Changing a minibinder residue by residue against a HEPN domain-containing protein

The target is a HEPN domain-containing protein from Chloroflexota, and the binder is a 79-residue minibinder built from helices joined by short loops. The structures and the outcomes described here are all computed; however plausible they look, none has been measured.

Target sequence: MDPHRQPPQPAPRDTVAAKADQGGVIAMNQPPANQNNNPSDGHNEFFDPVAIEEYRSRSREFLTRGLAFLTEGDLYQASEKGWGAAAWMAKAVATAQGWEYSRHDQFSVVLNNASLTLGDDRLRGLRGIANDLHGNYYKREFLLNADIIGRDLNSVAELLDILEPLTGPAV

Starting binder sequence: MSEEMKKALEILEIAVVIFEKGVATEEDYSLVNNAFDILKKNSPEVKEELEEYEKDPALEHEEVGKIIEKIIEKLRAMQ

Co-folded model of the target and the binder:
């Protein structure tokens, strides 16, 4: 089955190795069905366990690398890898649920859908933390704080754990 | 080149500098996404670059800038 939402194969990136993992949570709330056509039409076009496994693995590797960068004192990279970890898990969730995620500004929409699906309000604050890690790219180095970034990376780890059950097949 | 595509190219020529410097904001992403929507509808020549952008949600700003640069080069070659 070849879903239209192919696994990302980006231009040069930090080295990332894929690892398998899975989870599945069914929620009665409908995510943003008013977006593009909701392709939950009974096909397995959106459930691609190989791609989803790859995205989960990239997410976890990004977090591991972010923590390593933090230890090395590279605060920009630590922060960007924390963001990337969240983004890759959101991609895994969107792929598993059949949600649109082809634009970089859709991260927050995906996380809002996940929050509604799980009934878990913690995702609102964790989304903000992930966005703050992404926003550090604009800041001068003296405005970056290793303690704050470290706590934010721990929050991303929690975010990944909350999201991962949604990476199972959508009903 | 249509008027819409000329506007998209102008946006991307400004944006590429911003993304390559790593200082893109949410508004800059919005402008780029709008330009890419125009190109997706009108320019099959840059389909691969648009797919490259769409596939990876964790692209760093400089990586987005390199994608934009490839698109600009192709669009300029069409003139």
């Amino acid at each position: 089955m070849d879903p239209h939402r192919q696994p990302p194969q980006p231009a040069p990136r930090d080295t990332v190795a894929a690892k398998a993992d899975q989870g599945g949570v069914i929620a009665m709330n409908q995510p943003p069905a008013n977006q593009n056509n909701n392709p939950s039409d009974g096909h397995n076009e959106f459930f691609d366990p190989v791609a989803i496994e790859e995205y989960r693995s990239r997410s976890r590797e990004f977090l591991t690398r972010g923590l390593a960068f933090l230890t090395e004192g590279d605060l920009y990279q630590a922060s960007e890898k924390g963001w990337g970890a969240a983004a890759w898990m959101a991609k895994a969730v969107a792929t598993a649920q059949g949600w649109e995620y082809s634009r970089h500004d859709q991260f927050s929409v995906v996380l809002n859908n996940a929050s509604l699906t799980l009934g878990d309000d913690r995702l609102r604050g964790l989304r903000g933390i992930a966005n703050d890690l992404h926003g550090n790219y604009y800041k001068r180095e003296f405005l970056l704080n290793a303690d704050i970034i470290g706590r934010d990376l721990n929050s991303v780890a929690e975010l990944l754990d909350i999201l991962e059950p949604l990476t199972g097949p959508a009903v | 080149m249509s008027e819409e595509m000329k506007k998209a190219l102008e946006i991307l020529e400004i944006a590429v500098v911003i993304f390559e410097k790593g200082v893109a904001t949410e508004e800059d992403y919005s402008l780029v996404n709008n330009a890419f929507d125009i190109l997706k509808k009108n320019s099959p020549e840059v389909k691969e670059e648009l797919e490259e952008y769409e596939k990876d949600p964790a692209l760093e700003h400089e990586e987005v800038g390199k994608i934009i640069e490839k698109i600009i080069e192709k669009l300029r070659a069409m003139q």

The starting design meets the target mainly through helix 2, the end of helix 3 and the loop that follows. On helix 2, the binder's Y29 rests against target H104, N33 against target R103, and D37 forms a salt bridge with R103. On helix 3, the backbones of Y53 and E54 hydrogen-bond to target H104 and K91. In the loop, D56, P57 and A58 cover target W88 and its neighbors, L59 touches H104, and E60 pairs with target K81. H61, opening helix 4, lies against target Y137 and Y138. This design is the first baseline. Each variant is compared with the baseline of the moment, and replaces it only if it is predicted to be better.

The first variant is Y53F/A58P, and it is predicted to be strongly deleterious. The baseline's Y53 packs on target H104, while A58 sits in the loop against target F62, G84 and W88. The model finds no placement of the variant it trusts, so there are no new contacts to read. Proline restricts the backbone, which may not suit this loop, but the two mutations cannot be separated. The baseline stays.

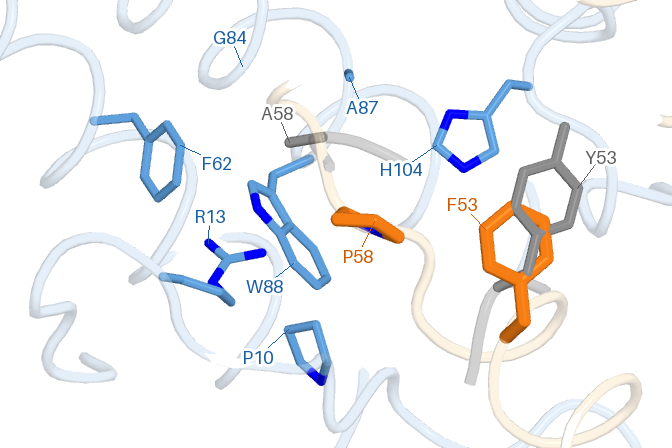
Close-up of Y53F/A58P laid onto the earlier pose, with the old side chains gray, the new ones orange, and target residues including F62, W88 and H104 blue. Dashes in these pictures mark polar contacts in a single prediction; only those that persist from model to model count as bonds in the text.

A58Q changes the same loop position alone. Its predicted affinity is much lower, and again no reliable pose emerges. Alanine is small and nonpolar, and it lies against two aromatic residues and a glycine of the target. A longer, polar glutamine probably fits poorly in that space. The baseline is unchanged.

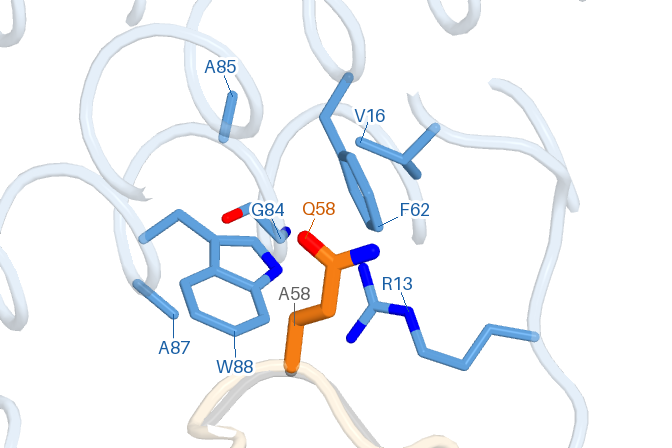
Close-up of A58Q laid onto the earlier pose, near target F62, G84 and W88.

With A24V/P57N, binding is predicted to weaken greatly. The binder's A24 only grazes target Y138, but P57 is a central loop contact, resting on target A87, W88, K91 and Y101. The variant has no dependable pose. Swapping nonpolar proline for polar asparagine may cost packing against the two aromatics, though A24V could also contribute. The baseline holds.

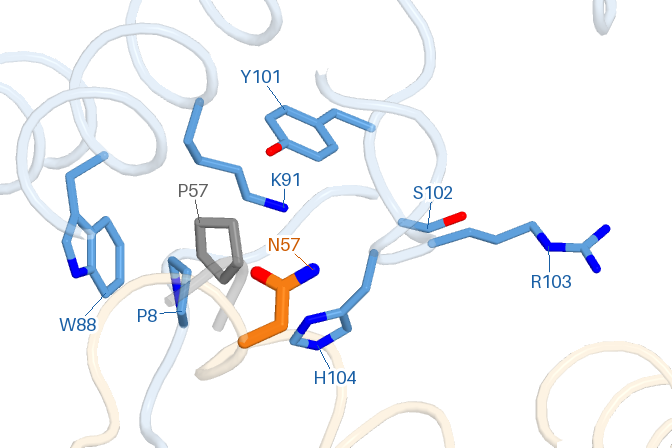
Close-up of P57N laid onto the earlier pose, near target W88, K91 and Y101.

K55I/E62F is far inferior by the score. In the baseline, K55 at the end of helix 3 lightly touches target W88 and K91, and E62 on helix 4 has no lasting contact. Both mutations replace a charged side chain with a greasy one, yet the model cannot place the result with confidence. The contacts therefore do not explain the loss, and neither mutation can be blamed alone. Neither is kept.

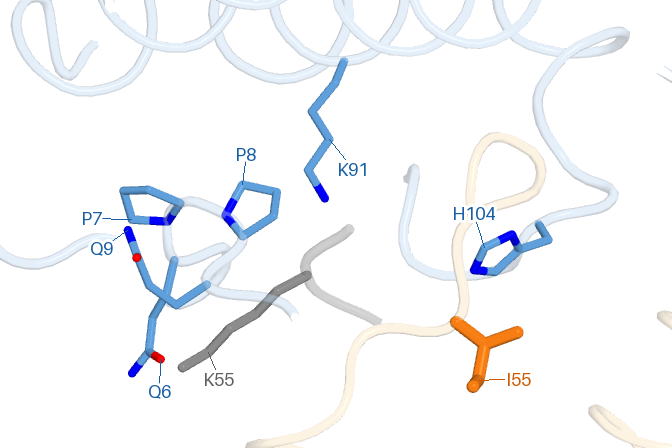
Close-up of K55I laid onto the earlier pose, near target K91 and H104.

E62Y/E63D is also expected to reduce affinity by a large margin. Both positions are on helix 4, and neither glutamate has a steady target contact in the baseline. Without a trustworthy pose for the variant, the contacts offer no reason for the drop, and the pair leaves the two effects tangled. The baseline carries on.

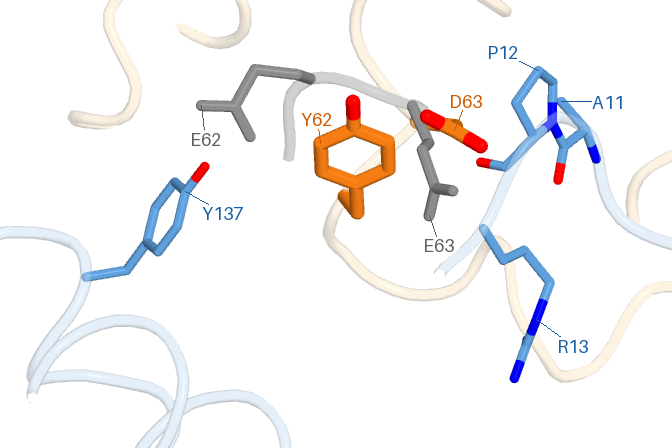
Close-up of E62Y/E63D laid onto the earlier pose, near target A11, R13 and Y137.

In G22F/E63L, a large aromatic replaces a loop glycine and leucine replaces a glutamate on helix 4. The variant is predicted to be deleterious, though less severely than those before it. G22 only brushes target Y137, and E63 touches nothing steadily. The new pose is not reliable, so the cause stays open. The baseline remains the starting design.

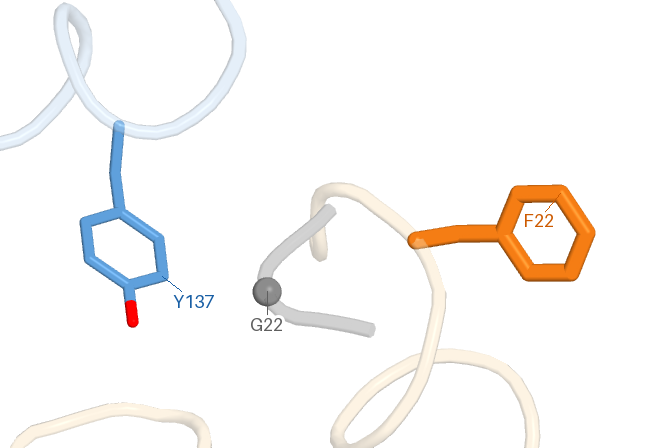
Close-up of G22F laid onto the earlier pose, near target Y137.

N34D/E62Q is predicted to strengthen binding, and both mutations carry forward into a new baseline. On helix 2, N34 merely grazes target R103, whereas D34 forms a salt bridge with it. On helix 4, Q62 now lightly touches target Y76 and Y138. The pose shifts too: the binder's E60 gains a hydrogen bond to Y76 and packs on target E80, and H61 trades Y137 for H134. An acid facing an arginine is a likely source of the gain, but E62Q came with it and the credit is shared.

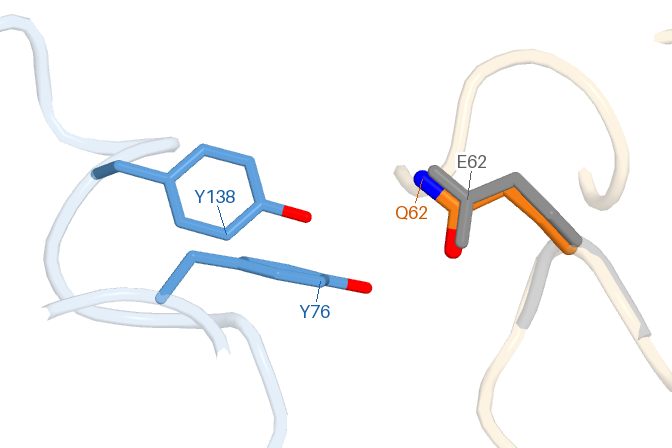
Close-up of E62Q, with the old binder laid onto the new pose, near target Y76 and Y138.

E26A/D37S, tested on this new baseline, has lower predicted affinity. D37 loses its salt bridge with target R103, and S37 is left with only slight contact. E26, which lightly touched target S108 and N131, becomes an alanine near Y138. E60 also loses its hydrogen bond to Y76 as the pose moves. Serine has no charge to pair with arginine, which plausibly hurts, though E26A may share the blame. The baseline is kept.

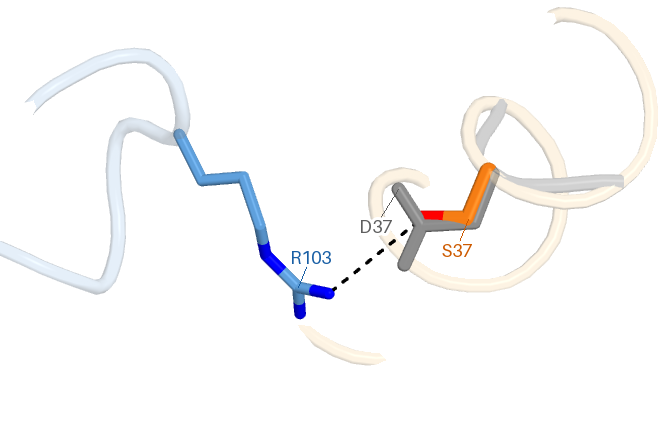
Close-up of D37S, with the old binder laid onto the new pose, near target R103.

D56Y, a single mutation in the loop, is expected to reduce affinity severely. Y56 still packs on target W88, adds R58, and keeps the backbone hydrogen bond to H104. The damage appears elsewhere: Y29 leaves H104, N33 loses a hydrogen bond to target D105, and D34 loses its salt bridge with R103. The bulky tyrosine probably pushes the binder into a pose that sacrifices helix 2. The baseline stands.

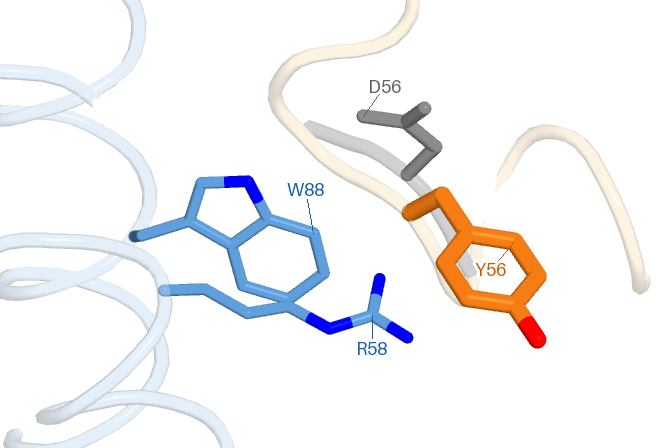
Close-up of D56Y, near target R58 and W88.

K55P is inferior by the score. P55 does make a backbone hydrogen bond to target K91, where K55 had only light contact. But its neighbors suffer: Y53 loses the backbone hydrogen bond to H104, and E54 no longer packs on S102. Proline fits poorly within helices, so a disturbed end of helix 3 is a reasonable inference. The mutation is dropped.

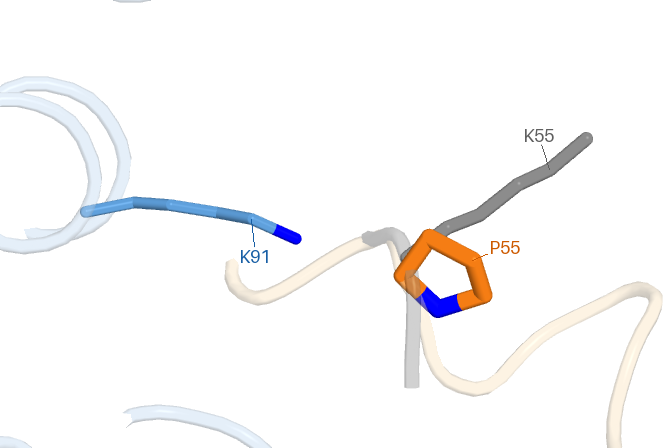
Close-up of K55P, near target K91.

A24Q is predicted to weaken binding, even though it adds contacts. Alanine at this loop position only skims target K139; Q24 hydrogen-bonds to Y138 and packs on it. In the shifted pose, however, E60 gives up its hydrogen bond to Y76 and its packing on E80. The new local contact apparently does not repay what is lost, a reminder that more contact at one position is not always better overall. The baseline does not change.

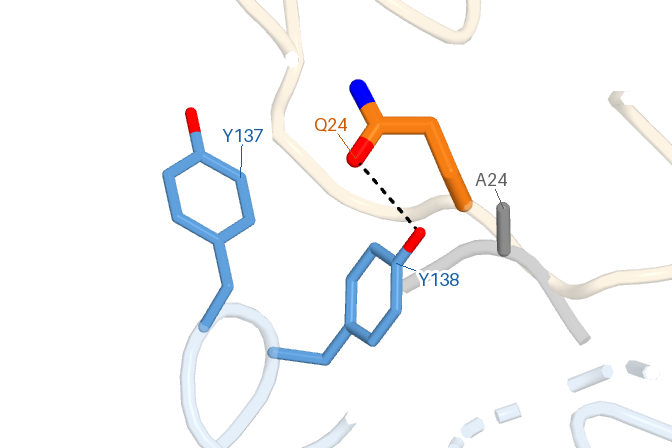
Close-up of A24Q, near target Y137 and Y138.

N33L/E54K is predicted to be highly deleterious. In the baseline, N33 packs on target R103 and hydrogen-bonds to D105, while E54 packs on S102. Leucine cannot make that side-chain hydrogen bond, and lysine reverses the charge of E54. Either could hurt, but there is no dependable pose to show which does. Both mutations are left out.

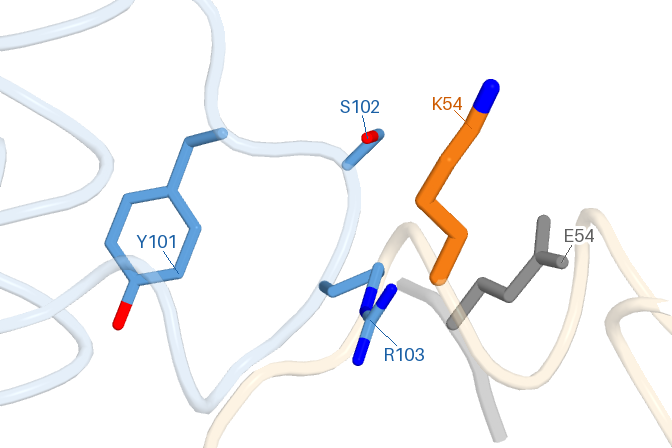
Close-up of E54K, near target Y101, S102 and R103.

Y53T comes out roughly neutral, and the baseline keeps its tyrosine. T53 merely grazes target H104, losing both the packing and the backbone hydrogen bond that Y53 had. As the pose shifts, the backbones of P57 and L59 gain hydrogen bonds to target H104 and H134. These new bonds may offset the missing aromatic contact.

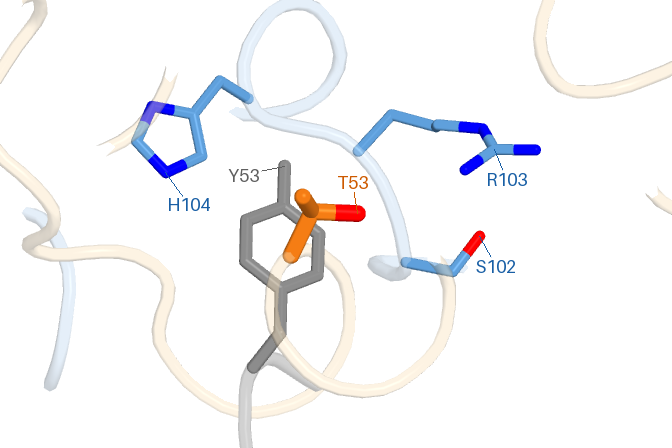
Close-up of Y53T, near target S102, R103 and H104.

P57I/A58Y/L59E rewrites three consecutive loop residues, and its predicted affinity is far lower. In the baseline, P57 covers target A87, W88, K91 and Y101, A58 fits against G84 and W88, and L59 packs on H104. The variant has no pose worth trusting. Crowding from the large tyrosine at 58 is one plausible cause, but three mutations at once prevent any firm assignment. The loop reverts to the baseline.

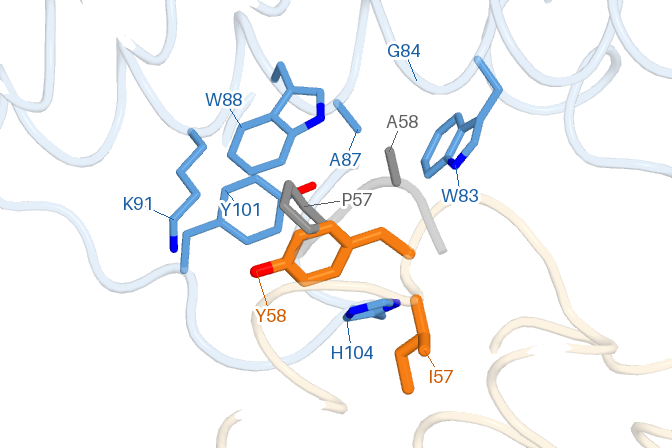
Close-up of P57I/A58Y laid onto the earlier pose, near target W83, G84, W88 and Y101.

N33D, a single mutation on helix 2, is predicted to be greatly beneficial and becomes part of the baseline. D33 still packs on target R103, and its side chain now hydrogen-bonds to the backbone of target H104 and D105. Nearby, Y29 gains a hydrogen bond to H134 and S30 one to D105. The cost is that D33 sits close to the like-charged D105, while E60 and H61 lose contacts with Y76 and H134. The favorable charge of an acid beside R103, together with the new hydrogen bonds, probably outweighs that.

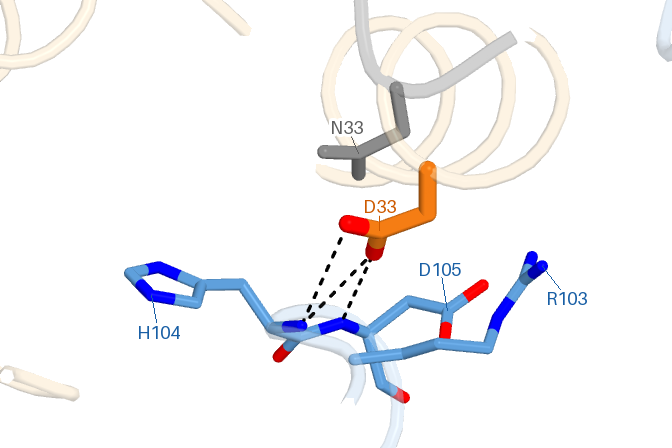
Close-up of N33D, near target R103, H104 and D105.

S30T/K55E/K66A is expected to enhance affinity further, and all three mutations are carried forward. T30 keeps the hydrogen bond and packing that S30 had with target D105. E55 forms a salt bridge with target K91, along with a backbone hydrogen bond, where K55 had only faint contact. K66 on helix 4 has no steady contact before or after. Replacing a like charge with an opposite one near K91 is the clearest candidate for the gain, but no variant tests it alone.

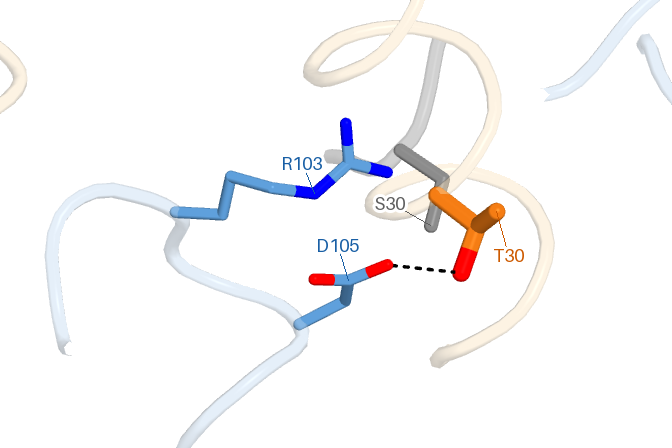
Close-up of S30T, near target R103 and D105.

D56N/L59R is predicted to be deleterious. N56 still packs on target W88 but loses its backbone hydrogen bond to H104. R59 has no steady contact, whereas L59 packed on H104 and hydrogen-bonded through its backbone to H134. T30 also loses D105 in the shifted pose, and E26 moves from S108 to H104. Replacing a nonpolar leucine with a long, charged arginine may unsettle the loop, though D56N is not ruled out. The baseline is retained.

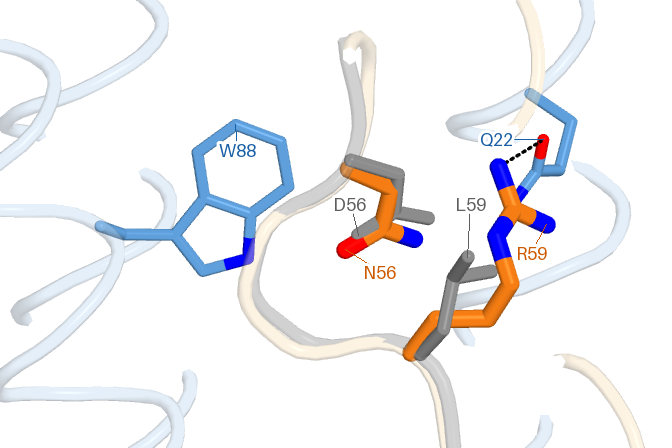
Close-up of D56N/L59R, with the old binder laid onto the new pose, near target Q22 and W88.

The best design overall is therefore the one carrying S30T, N33D, N34D, K55E, E62Q and K66A. Its predicted affinity is far higher than that of the starting design, and its modelled interface is confident.

Best binder sequence: MSEEMKKALEILEIAVVIFEKGVATEEDYTLVDDAFDILKKNSPEVKEELEEYEEDPALEHQEVGAIIEKIIEKLRAMQ

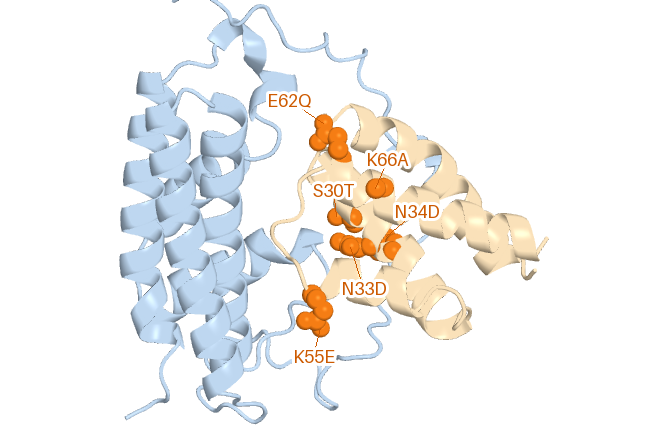
The whole final complex, with the target pale blue, the binder pale orange, and the side chains that differ from the start shown as orange spheres.

What the predictions favor on this target is an acidic helix 2 facing R103. D33, D34 and D37 all lie there, and D33 has the strongest support because it was tested alone. Position 30 suits a small hydroxyl side chain that can reach D105. At the end of helix 3, an acid at 55 pairs with K91, while proline there is unfavorable; the benefit of the acid itself remains shared with its partners. Position 53 tolerates the loss of its aromatic ring.

The loop from 56 to 60 needs the most care. Position 58 is best left as a small alanine against F62, G84 and W88, since glutamine alone is predicted to be far worse, as are the variants that include proline or tyrosine there. Keeping P57 over W88 and Y101, and a nonpolar L59 beside H104, is the cautious choice, although their replacements were only tested in combination. Tyrosine at 56 is to be avoided, while E60 is worth keeping for K81 and Y76. On helix 4, glutamine at 62 appears in a favorable pair, whereas the aromatic replacements there appear only in poor ones. At the edge, a small residue at 24 is favored over glutamine, even though glutamine makes more contact.